# Side-chain changes in a minibinder against Acidilobus protein SE86_03485

A tryptophan on a loop marked the binding site of the target, the UPF0248 protein SE86_03485 from Acidilobus. Around it lay a small hydrophobic patch, a histidine and several arginines. The binder was a helical protein of 92 residues. All structures and changes in binding were predicted by computation, and none was checked by measurement.

Target sequence, possibly one domain of the protein: MGRRRSVIRQEVNRVLLSGRPQDYVIVYVDRDPEAGQRLAELSASRVKAVSEWAMTLDDDNIIPLHRVVEIRGLGGAVVWRRGTKA

Starting binder sequence: SEKRRMIKEKIMKLIELGGKMVEIIEDVLEENGGKDKELIALYNEFLGDGIIDSSDKELKYFKKVASPKNVKEFEELMEEHLKEYPEFKALQ

The two are predicted to dock like this:
């Protein structure tokens, strides 16, 4: 079984290479010190680099690949979704 | 700036250490059938950077059900993360 991190990285790269990253949304777990964990969304067009462990955004914020729970198109089609639900 | 670069390097290291621990939890969860509620709870805490906030109960349970090899690797990563985290906070 391949690593979820590797699959997430592959799917993010596929979206970036599609030529239309603005058509995709990445959903990830964000930690709010006051509210605890929450889901956040970002346009895939904001991803400027993908490393072995993380995505770097256009504002230099860094999101670990392990926090990604879903990648989908703006029309709702799921590209990838985490199999283990919290 | 040099301080901003140092902060980014430390963040990347912390992310790598946390990611490796998450992957060990994933391995143990899959070895136990993928439905163990306490392992799922630990996994979700680590997704949210729960390395600092995880309860002793969940970690103790993990160490009981995981193989000795997985426990050793996990503890080494946890020690390194706990060593690196104060340095990161001092840069902010």
């Amino acid at each position: 079984m391949g690593r979820r991190r590797s699959v997430i990285r592959q799917e993010v790269n596929r979206v970036l290479l599609s030529g239309r990253p603005q058509d995709y949304v990445i959903v990830y777990v964000d930690r709010d010190p006051e509210a605890g964990q929450r889901l956040a969304e970002l346009s895939a067009s904001r991803v400027k680099a993908v490393s072995e462990w993380a995505m770097t955004l256009d504002d230099d914020n860094i999101i670990p690949l392990h926090r990604v729970v879903e990648i989908r198109g703006l029309g709702g089609a799921v590209v990838w979704r985490r199999g283990t639900k919290a | 700036s040099e301080k901003r670069r140092m902060i980014k390097e430390k963040i990347m290291k912390l992310i790598e250490l946390g990611g490796k621990m998450v992957e060990i939890i994933e391995d143990v969860l899959e070895e136990n059938g993928g439905k163990d509620k306490e392992l799922i709870a630990l996994y979700n805490e680590f997704l949210g950077d729960g390395i600092i906030d995880s309860s002793d109960k969940e970690l103790k349970y993990f160490k009981k059900v995981a193989s000795p090899k997985n426990v050793k690797e996990f503890e080494e990563l946890m020690e390194e993360h706990l060593k690196e985290y104060p340095e990161f906070k001092a840069l902010q």

In the starting model, binder helix 1 laid I11, M12 and I15 on the patch formed by the target's W53, A54, I62 and P64. Further along, binder E23, E26 and D27 formed salt bridges with the target's R3, R4 and R5. Helix 2 met the target's R31, Q37, H66, R67 and R82. Every change was made in the binder, and each mutant was built from and compared with the best design up to that point, termed the parent.

## K8->E/N44->H

Binder K8, in helix 1, formed a salt bridge with the target's D60, and N44, in helix 2, made a backbone hydrogen bond to the target's Q37. Compared with the parent, K8->E/N44->H produced much looser predicted binding. The mutant could not be placed reliably on the target. Glutamate may have been repelled by D60, but its effect was not separated from that of the histidine.

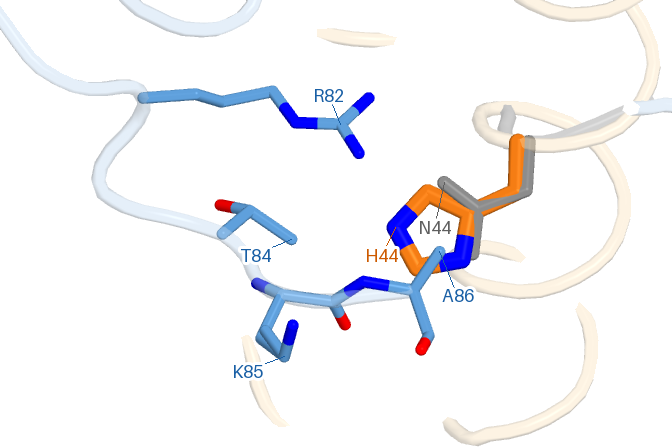
N44->H overlaid on the parent's pose near target R82, T84 and K85, with the old side chain gray, the new one orange and target residues blue. Here and below, any dashes link polar atoms that lie close in one sampled model; a bond that most other predictions lack is treated as absent in the text.

## L47->Y/G48->D

In helix 2, binder L47 rested on the target's H66 and R82 and made a backbone hydrogen bond to R67, while G48 grazed the target's V29, R31, Q37 and R67. With L47->Y/G48->D installed, the design was predicted to be a far inferior binder. Y47 lay against target R31 instead, and D48 met target P64 and hydrogen-bonded to H66. Binder Y43 gained packing on target R4, but V22 lost target H66, E26 lost its salt bridge and N44 its hydrogen bond. The added bulk probably disturbed the seating of both helices.

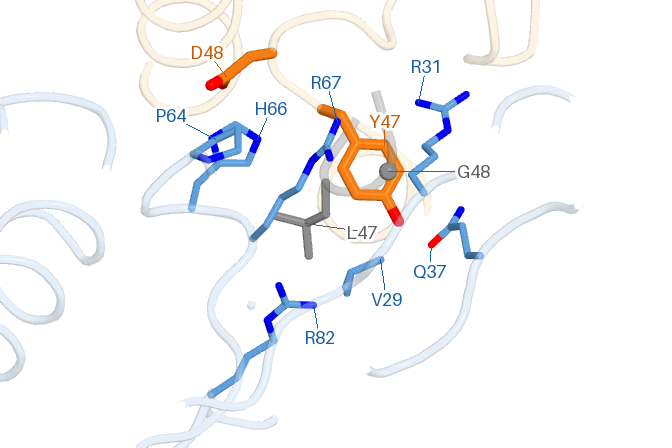
L47->Y/G48->D with target R31, P64, H66, R67 and R82.

## I15->M/D53->L

Binder I15 sat in the middle of the patch, touching the target's W53, A54, I62 and P64; the binder's own D53, in a loop, had no lasting contact. The I15->M/D53->L mutant was computed to be by far the weaker binder, and no dependable pose emerged. The patch may need the compact, branched shape of isoleucine, although leucine in the loop could also have unsettled the fold.

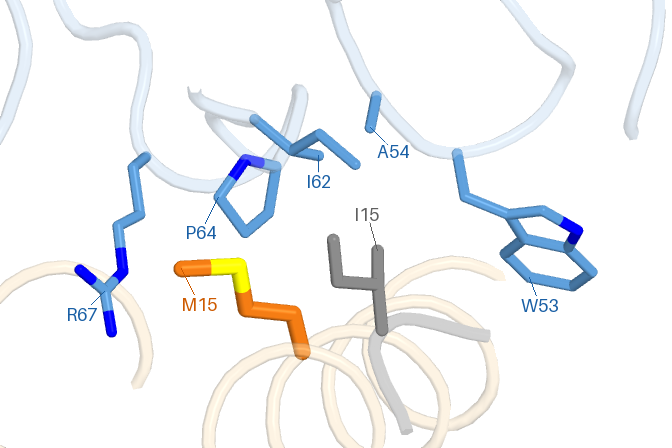
I15->M with target W53, A54, I62 and P64.

## K20->V/N44->S

Binder K20, in helix 1, lay against the target's W53, and N44 bonded to the target's Q37. Applying K20->V/N44->S yielded a much looser binder in the prediction, with no well-defined complex. Lysine can lay its long chain along an indole ring and bring a positive charge near it. Valine offers neither feature, though serine also shortened position 44.

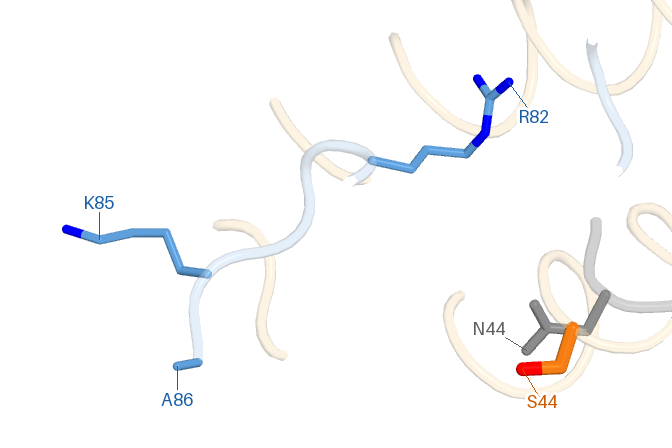
N44->S near target R82, K85 and A86.

## E16->L/K20->L

Binder E16 and K20, one helical turn apart, both touched the target's W53. With E16->L/K20->L, the binder was expected to hold the target far less avidly. Its position on the target became uncertain. Greater hydrophobicity beside the tryptophan was thus not enough, perhaps because the original residues could also pair their charges and steady the helix.

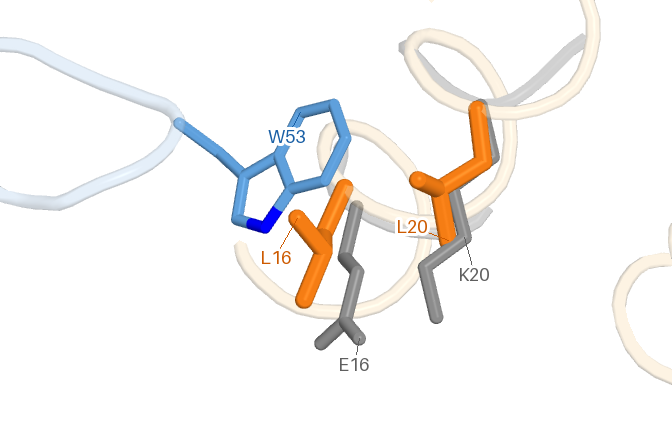
E16->L/K20->L overlaid on the parent's pose beside target W53.

## D49->A/F62->L

Binder D49, in the loop after helix 2, only brushed the target's R31 and R67, and F62, in helix 3, made no steady contact. The predicted effect of D49->A/F62->L on binding was favorable. A49 lightly touched target R31 and Q37, and L62 stayed clear of the target, so the contacts did not explain the gain. A better-settled loop or core was possible, but neither change was tested alone. This mutant became the parent.

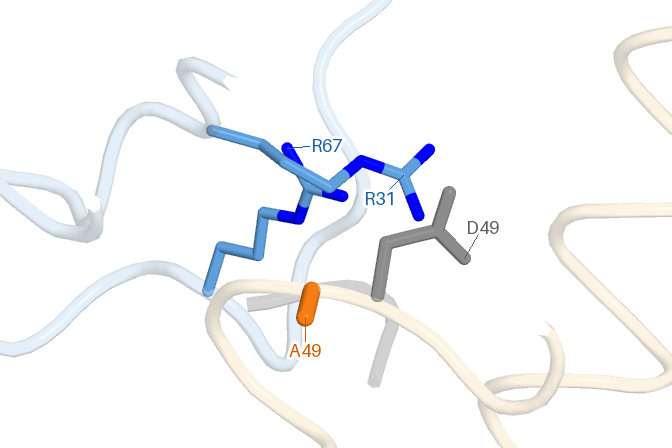
D49->A with target R31 and R67.

## E45->I/F88->Y

Binder E45, in helix 2, had paired with the target's R31 in the starting design but now only skimmed the target's Q37. F88, in helix 4, lay outside the interface. Relative to the parent, E45->I/F88->Y gave much looser computed binding and no trustworthy pose. Such slight contacts did not account for the loss, which may have arisen in the binder's fold or from removing an acid near a basic surface.

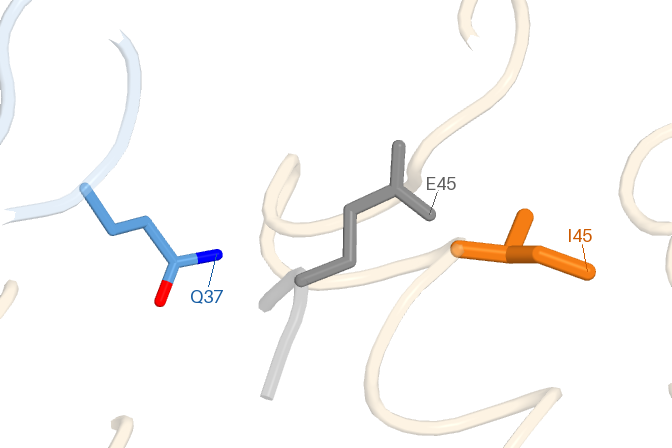
E45->I overlaid on the parent's pose near target Q37.

## G19->V/K20->F

In helix 1, binder G19 lay just within reach of the target's W53 and H66, and K20 leaned on W53. Carrying G19->V/K20->F, the design was modelled as a greatly inferior binder, without a settled position on the target. Valine may have crowded a spot where glycine let the helix approach closely, and an aromatic neighbor for the tryptophan did not rescue the mutant.

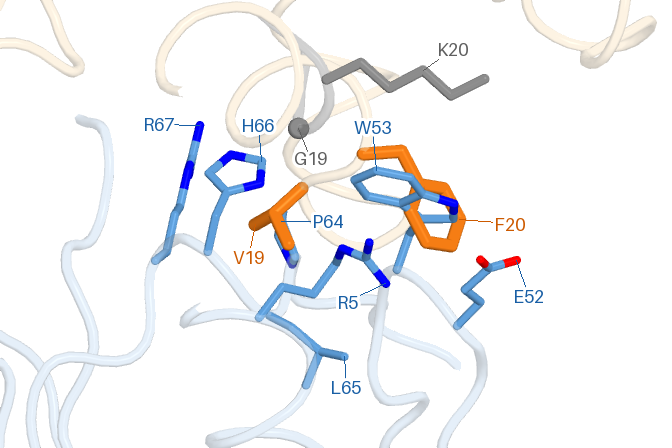
G19->V/K20->F overlaid on the parent's pose near target R5, W53, P64 and H66.

## K20->I/N44->H

Binder K20 contacted the target's W53, and N44 made its backbone hydrogen bond to the target's Q37. The K20->I/N44->H mutant was much the weaker binder by prediction, and its pose was unresolved. The result resembled that of K20->V/N44->S. A branched hydrocarbon may be a poor substitute for lysine, but the loss of asparagine could equally explain both.

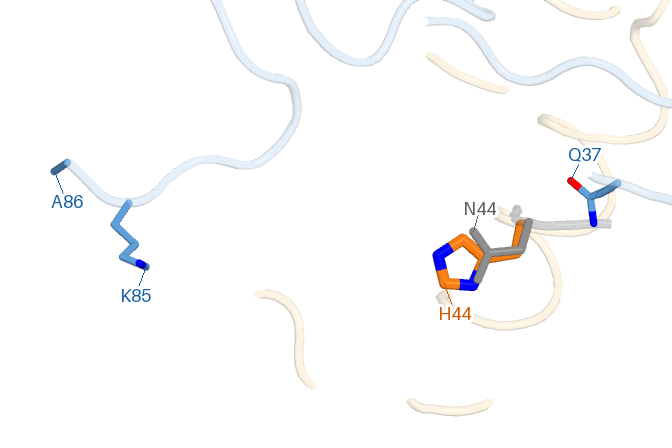
N44->H near target Q37, K85 and A86.

## K20->Q/E23->L

Binder K20 and E23 both lay on the target's W53, and E23 also formed salt bridges with the target's R3 and R5. Introducing K20->Q/E23->L yielded a far looser predicted binder. Both new residues still touched W53 and L23 reached target R4, but the binder shifted. Binder D27 switched from target R3 to R4, E26 lost its salt bridge to R4, and I15 left target I62. The acid at position 23 probably helped hold helix 1 in register.

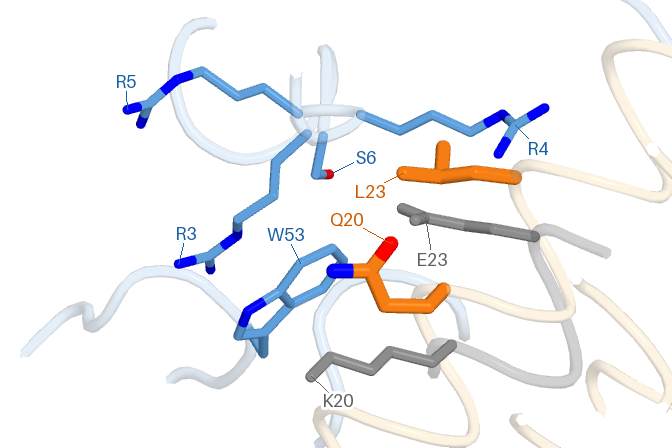
K20->Q/E23->L with target R3, R4, R5 and W53.

## E16->Q/V22->A

In helix 1, binder E16 touched the target's W53 and V22 touched the target's H66. With E16->Q/V22->A, the binder was predicted to engage the target much less avidly. Both contacts persisted, yet the pose moved. Alanine may have covered the histidine less well, or the helix may have needed the glutamate's charge; the contacts did not distinguish these possibilities.

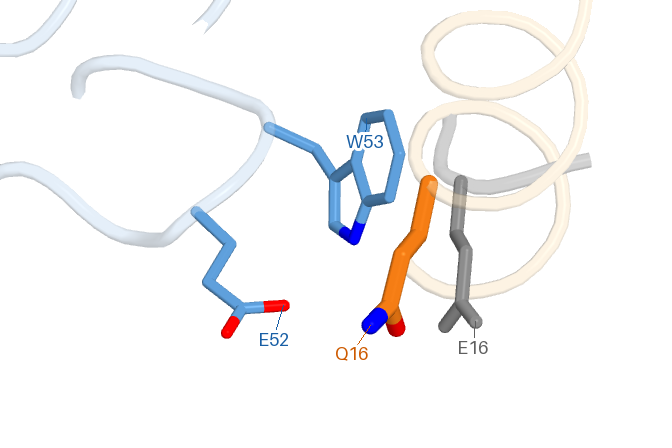
E16->Q with target E52 and W53.

## E16->D/N44->M

Binder E16 bordered the target's W53, and N44 was bonded to the target's Q37. The computed effect of E16->D/N44->M was strongly unfavorable, and no credible complex was obtained. Aspartate keeps the charge but is shorter and suits helices less well, so length may matter at position 16. The methionine remained an alternative cause.

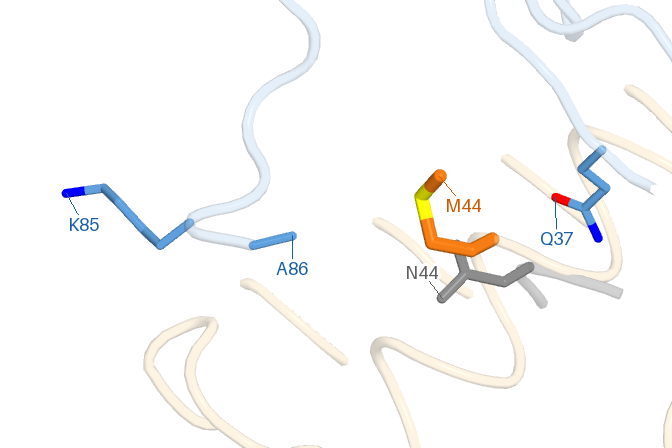
N44->M near target Q37, K85 and A86.

## K8->H/A49->S

In this parent, binder K8 had no salt bridge and only grazed the target's I62, while A49 was in faint contact with the target's R31 and Q37. Against the parent, K8->H/A49->S produced about equivalent predicted binding. H8 settled onto target I62, and S49 made a backbone hydrogen bond to target R31. These added contacts brought no net gain, suggesting that both positions were peripheral. The parent was kept.

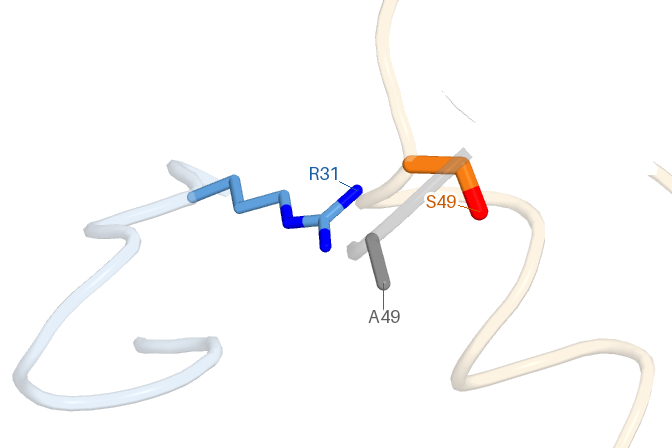
A49->S with target R31.

## E16->D/E26->P

Binder E16 lay against the target's W53, and E26, further along helix 1, formed salt bridges with the target's R4 and R82. With E16->D/E26->P in place, the design was computed to be a much inferior binder, and its placement was unreliable. Proline removed the acid and probably distorted the helix, although E16->D had also been present in an earlier large loss.

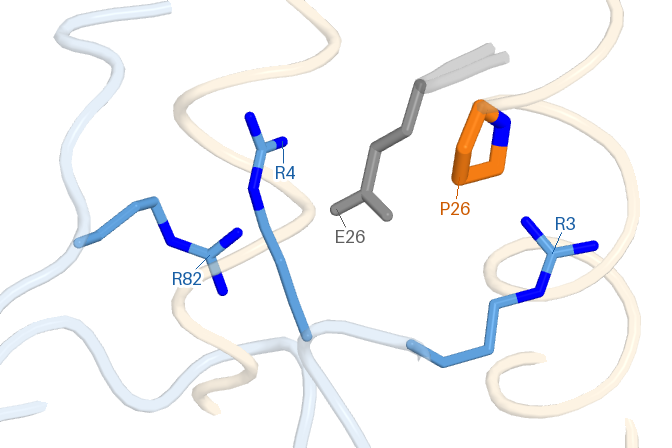
E26->P overlaid on the parent's pose near target R3, R4 and R82.

## K20->Q/E26->Q

Binder K20 rested on the target's W53, and E26 linked the target's R4 and R82. Toward the target, the K20->Q/E26->Q mutant was predicted to be far weaker than the parent. It adopted no clear pose. Glutamine preserves the size of glutamate and is compatible with a helix, which pointed to lost charge at position 26, position 20 or both.

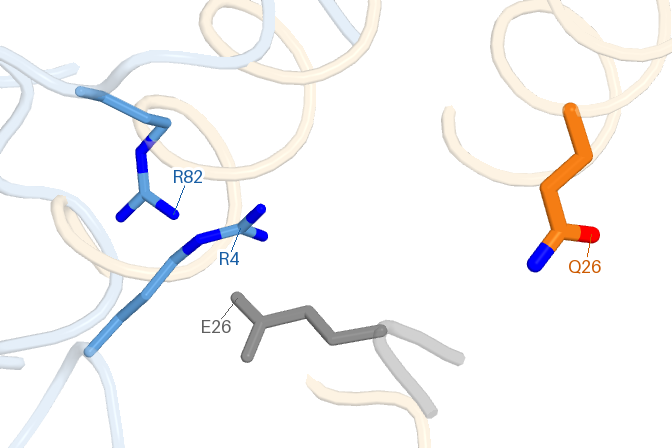
E26->Q overlaid on the parent's pose near target R4 and R82.

## K20->R/A49->S

Binder K20 lay along the target's W53, and A49 brushed the target's R31 and Q37. Applied to the parent, K20->R/A49->S yielded a much looser binder in the model, with no secure pose. Because A49->S had been tolerated alongside K8->H, the arginine was the likelier cause. Positive charge alone seemed insufficient, and the broad guanidinium group may have fitted poorly near the target's W53 and R5.

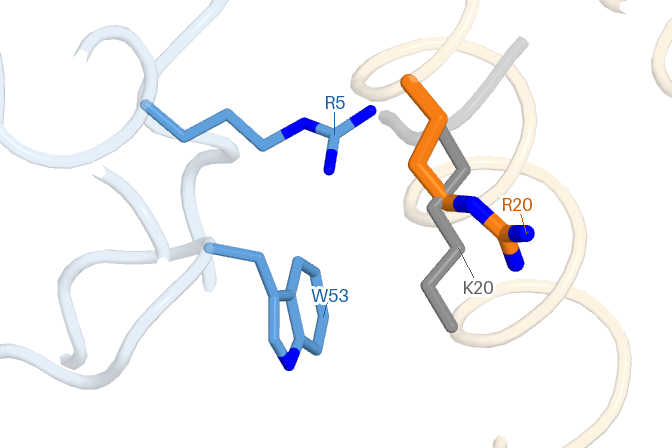
K20->R with target R5 and W53.

## I15->H/L47->Y

Binder I15 filled the patch formed by the target's W53, A54, I62 and P64, and L47 touched the target's H66. With I15->H/L47->Y, the binder was expected to bind far less avidly. The complex could not be modelled with confidence. Both positions had again lost their branched aliphatic side chains, and rigid rings with polar groups probably fitted poorly at one or both.

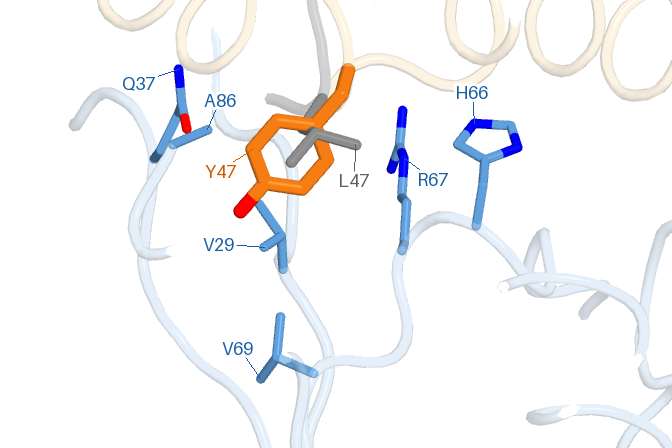
L47->Y overlaid on the parent's pose near target V29, Q37, H66 and R67.

## E23->R/E45->R

Binder E23 touched the target's W53 and paired with the target's R3 and R5, whereas E45 scarcely reached the target's Q37. The predicted effect of E23->R/E45->R was highly unfavorable. R23 kept the W53 contact but lost the salt bridges and put a positive charge close to target R5; R45 remained marginal. Repulsion at position 23 was the more evident explanation, though both reversals made the binder less complementary to a basic site.

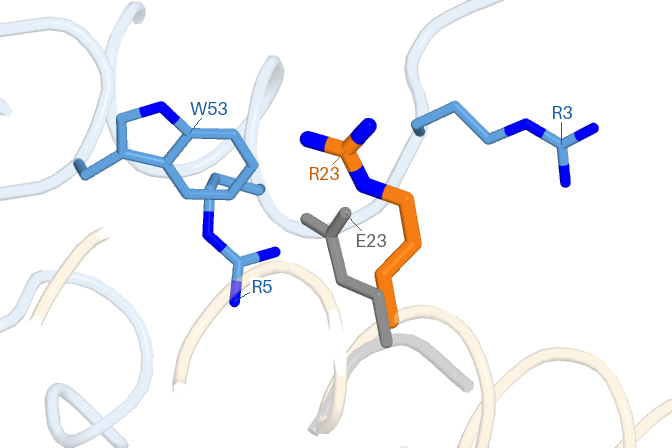
E23->R with target R3, R5 and W53.

## G18->Q/G50->S

Binder G18, in helix 1, made glancing contact with the target's H66, and G50, in the loop after helix 2, had no consistent partner. Compared with the parent, G18->Q/G50->S produced tighter predicted binding. Q18 still only grazed target H66, and S50 came lightly against target R31 and R67, too little to explain the gain. Replacing flexible glycines may have stiffened the helix or loop in its bound shape. Both changes were retained.

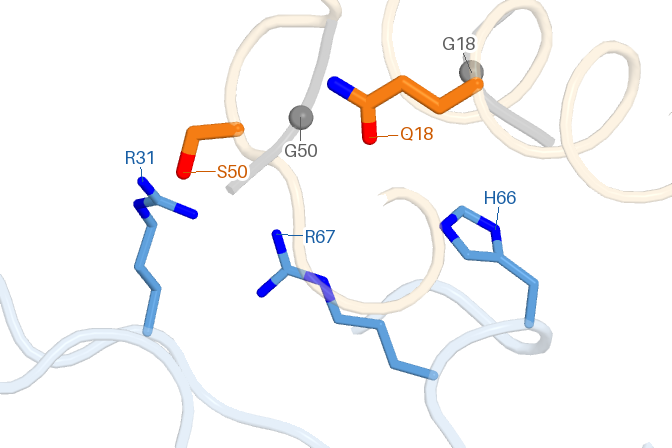
G18->Q/G50->S with target R31, H66 and R67.

## The resulting design

The best design carried G18->Q/D49->A/G50->S/F62->L. It was predicted to bind far better than the starting design, and its interface was modelled with confidence.

Final binder sequence: SEKRRMIKEKIMKLIELQGKMVEIIEDVLEENGGKDKELIALYNEFLGASIIDSSDKELKYLKKVASPKNVKEFEELMEEHLKEYPEFKALQ

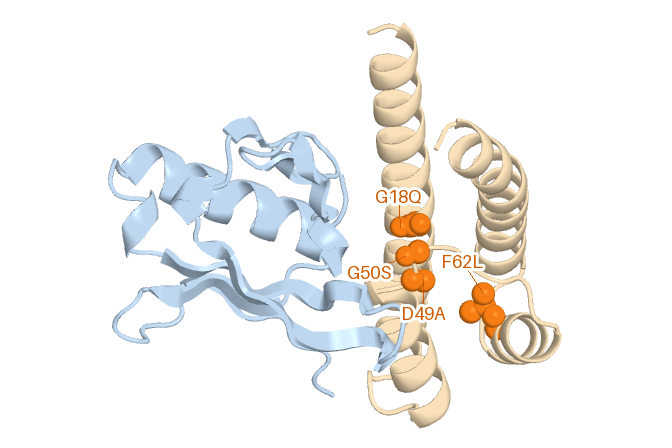
The final complex, with the target pale blue, the binder pale orange and side chains that differ from the start as orange spheres.

## What the predictions favored at this site

Helix 1 carried most of the final interface. The predictions favored keeping hydrophobic I11, M12 and especially I15 on the target's W53, A54, I62 and P64, with V22 on the target's H66. Beside target W53, they favored the long, flexible E16 and K20: every mutant altering either fared much worse, although each included a second change. The target's arginines called for acids, with binder E23 facing R5, E26 facing R4 and R82, and D27 facing R3.

On the other side of the site, binder Y43 and L47 lay on target R82, Y43 also touched target T84, and G48 and A49 made backbone hydrogen bonds to target R67. Small residues appeared to suit this turn. Every mutant replacing binder N44 or E45 also fared poorly, though neither was a firm contact in the final model.

The predictions argued against neutralizing or reversing the binder's acids, putting proline in helix 1, adding bulk at binder positions 19, 47 and 48, or swapping the charged neighbors of target W53 for hydrophobic residues. The predicted gains came from paired changes at the edge of the interface or away from it, which left the central side chains intact.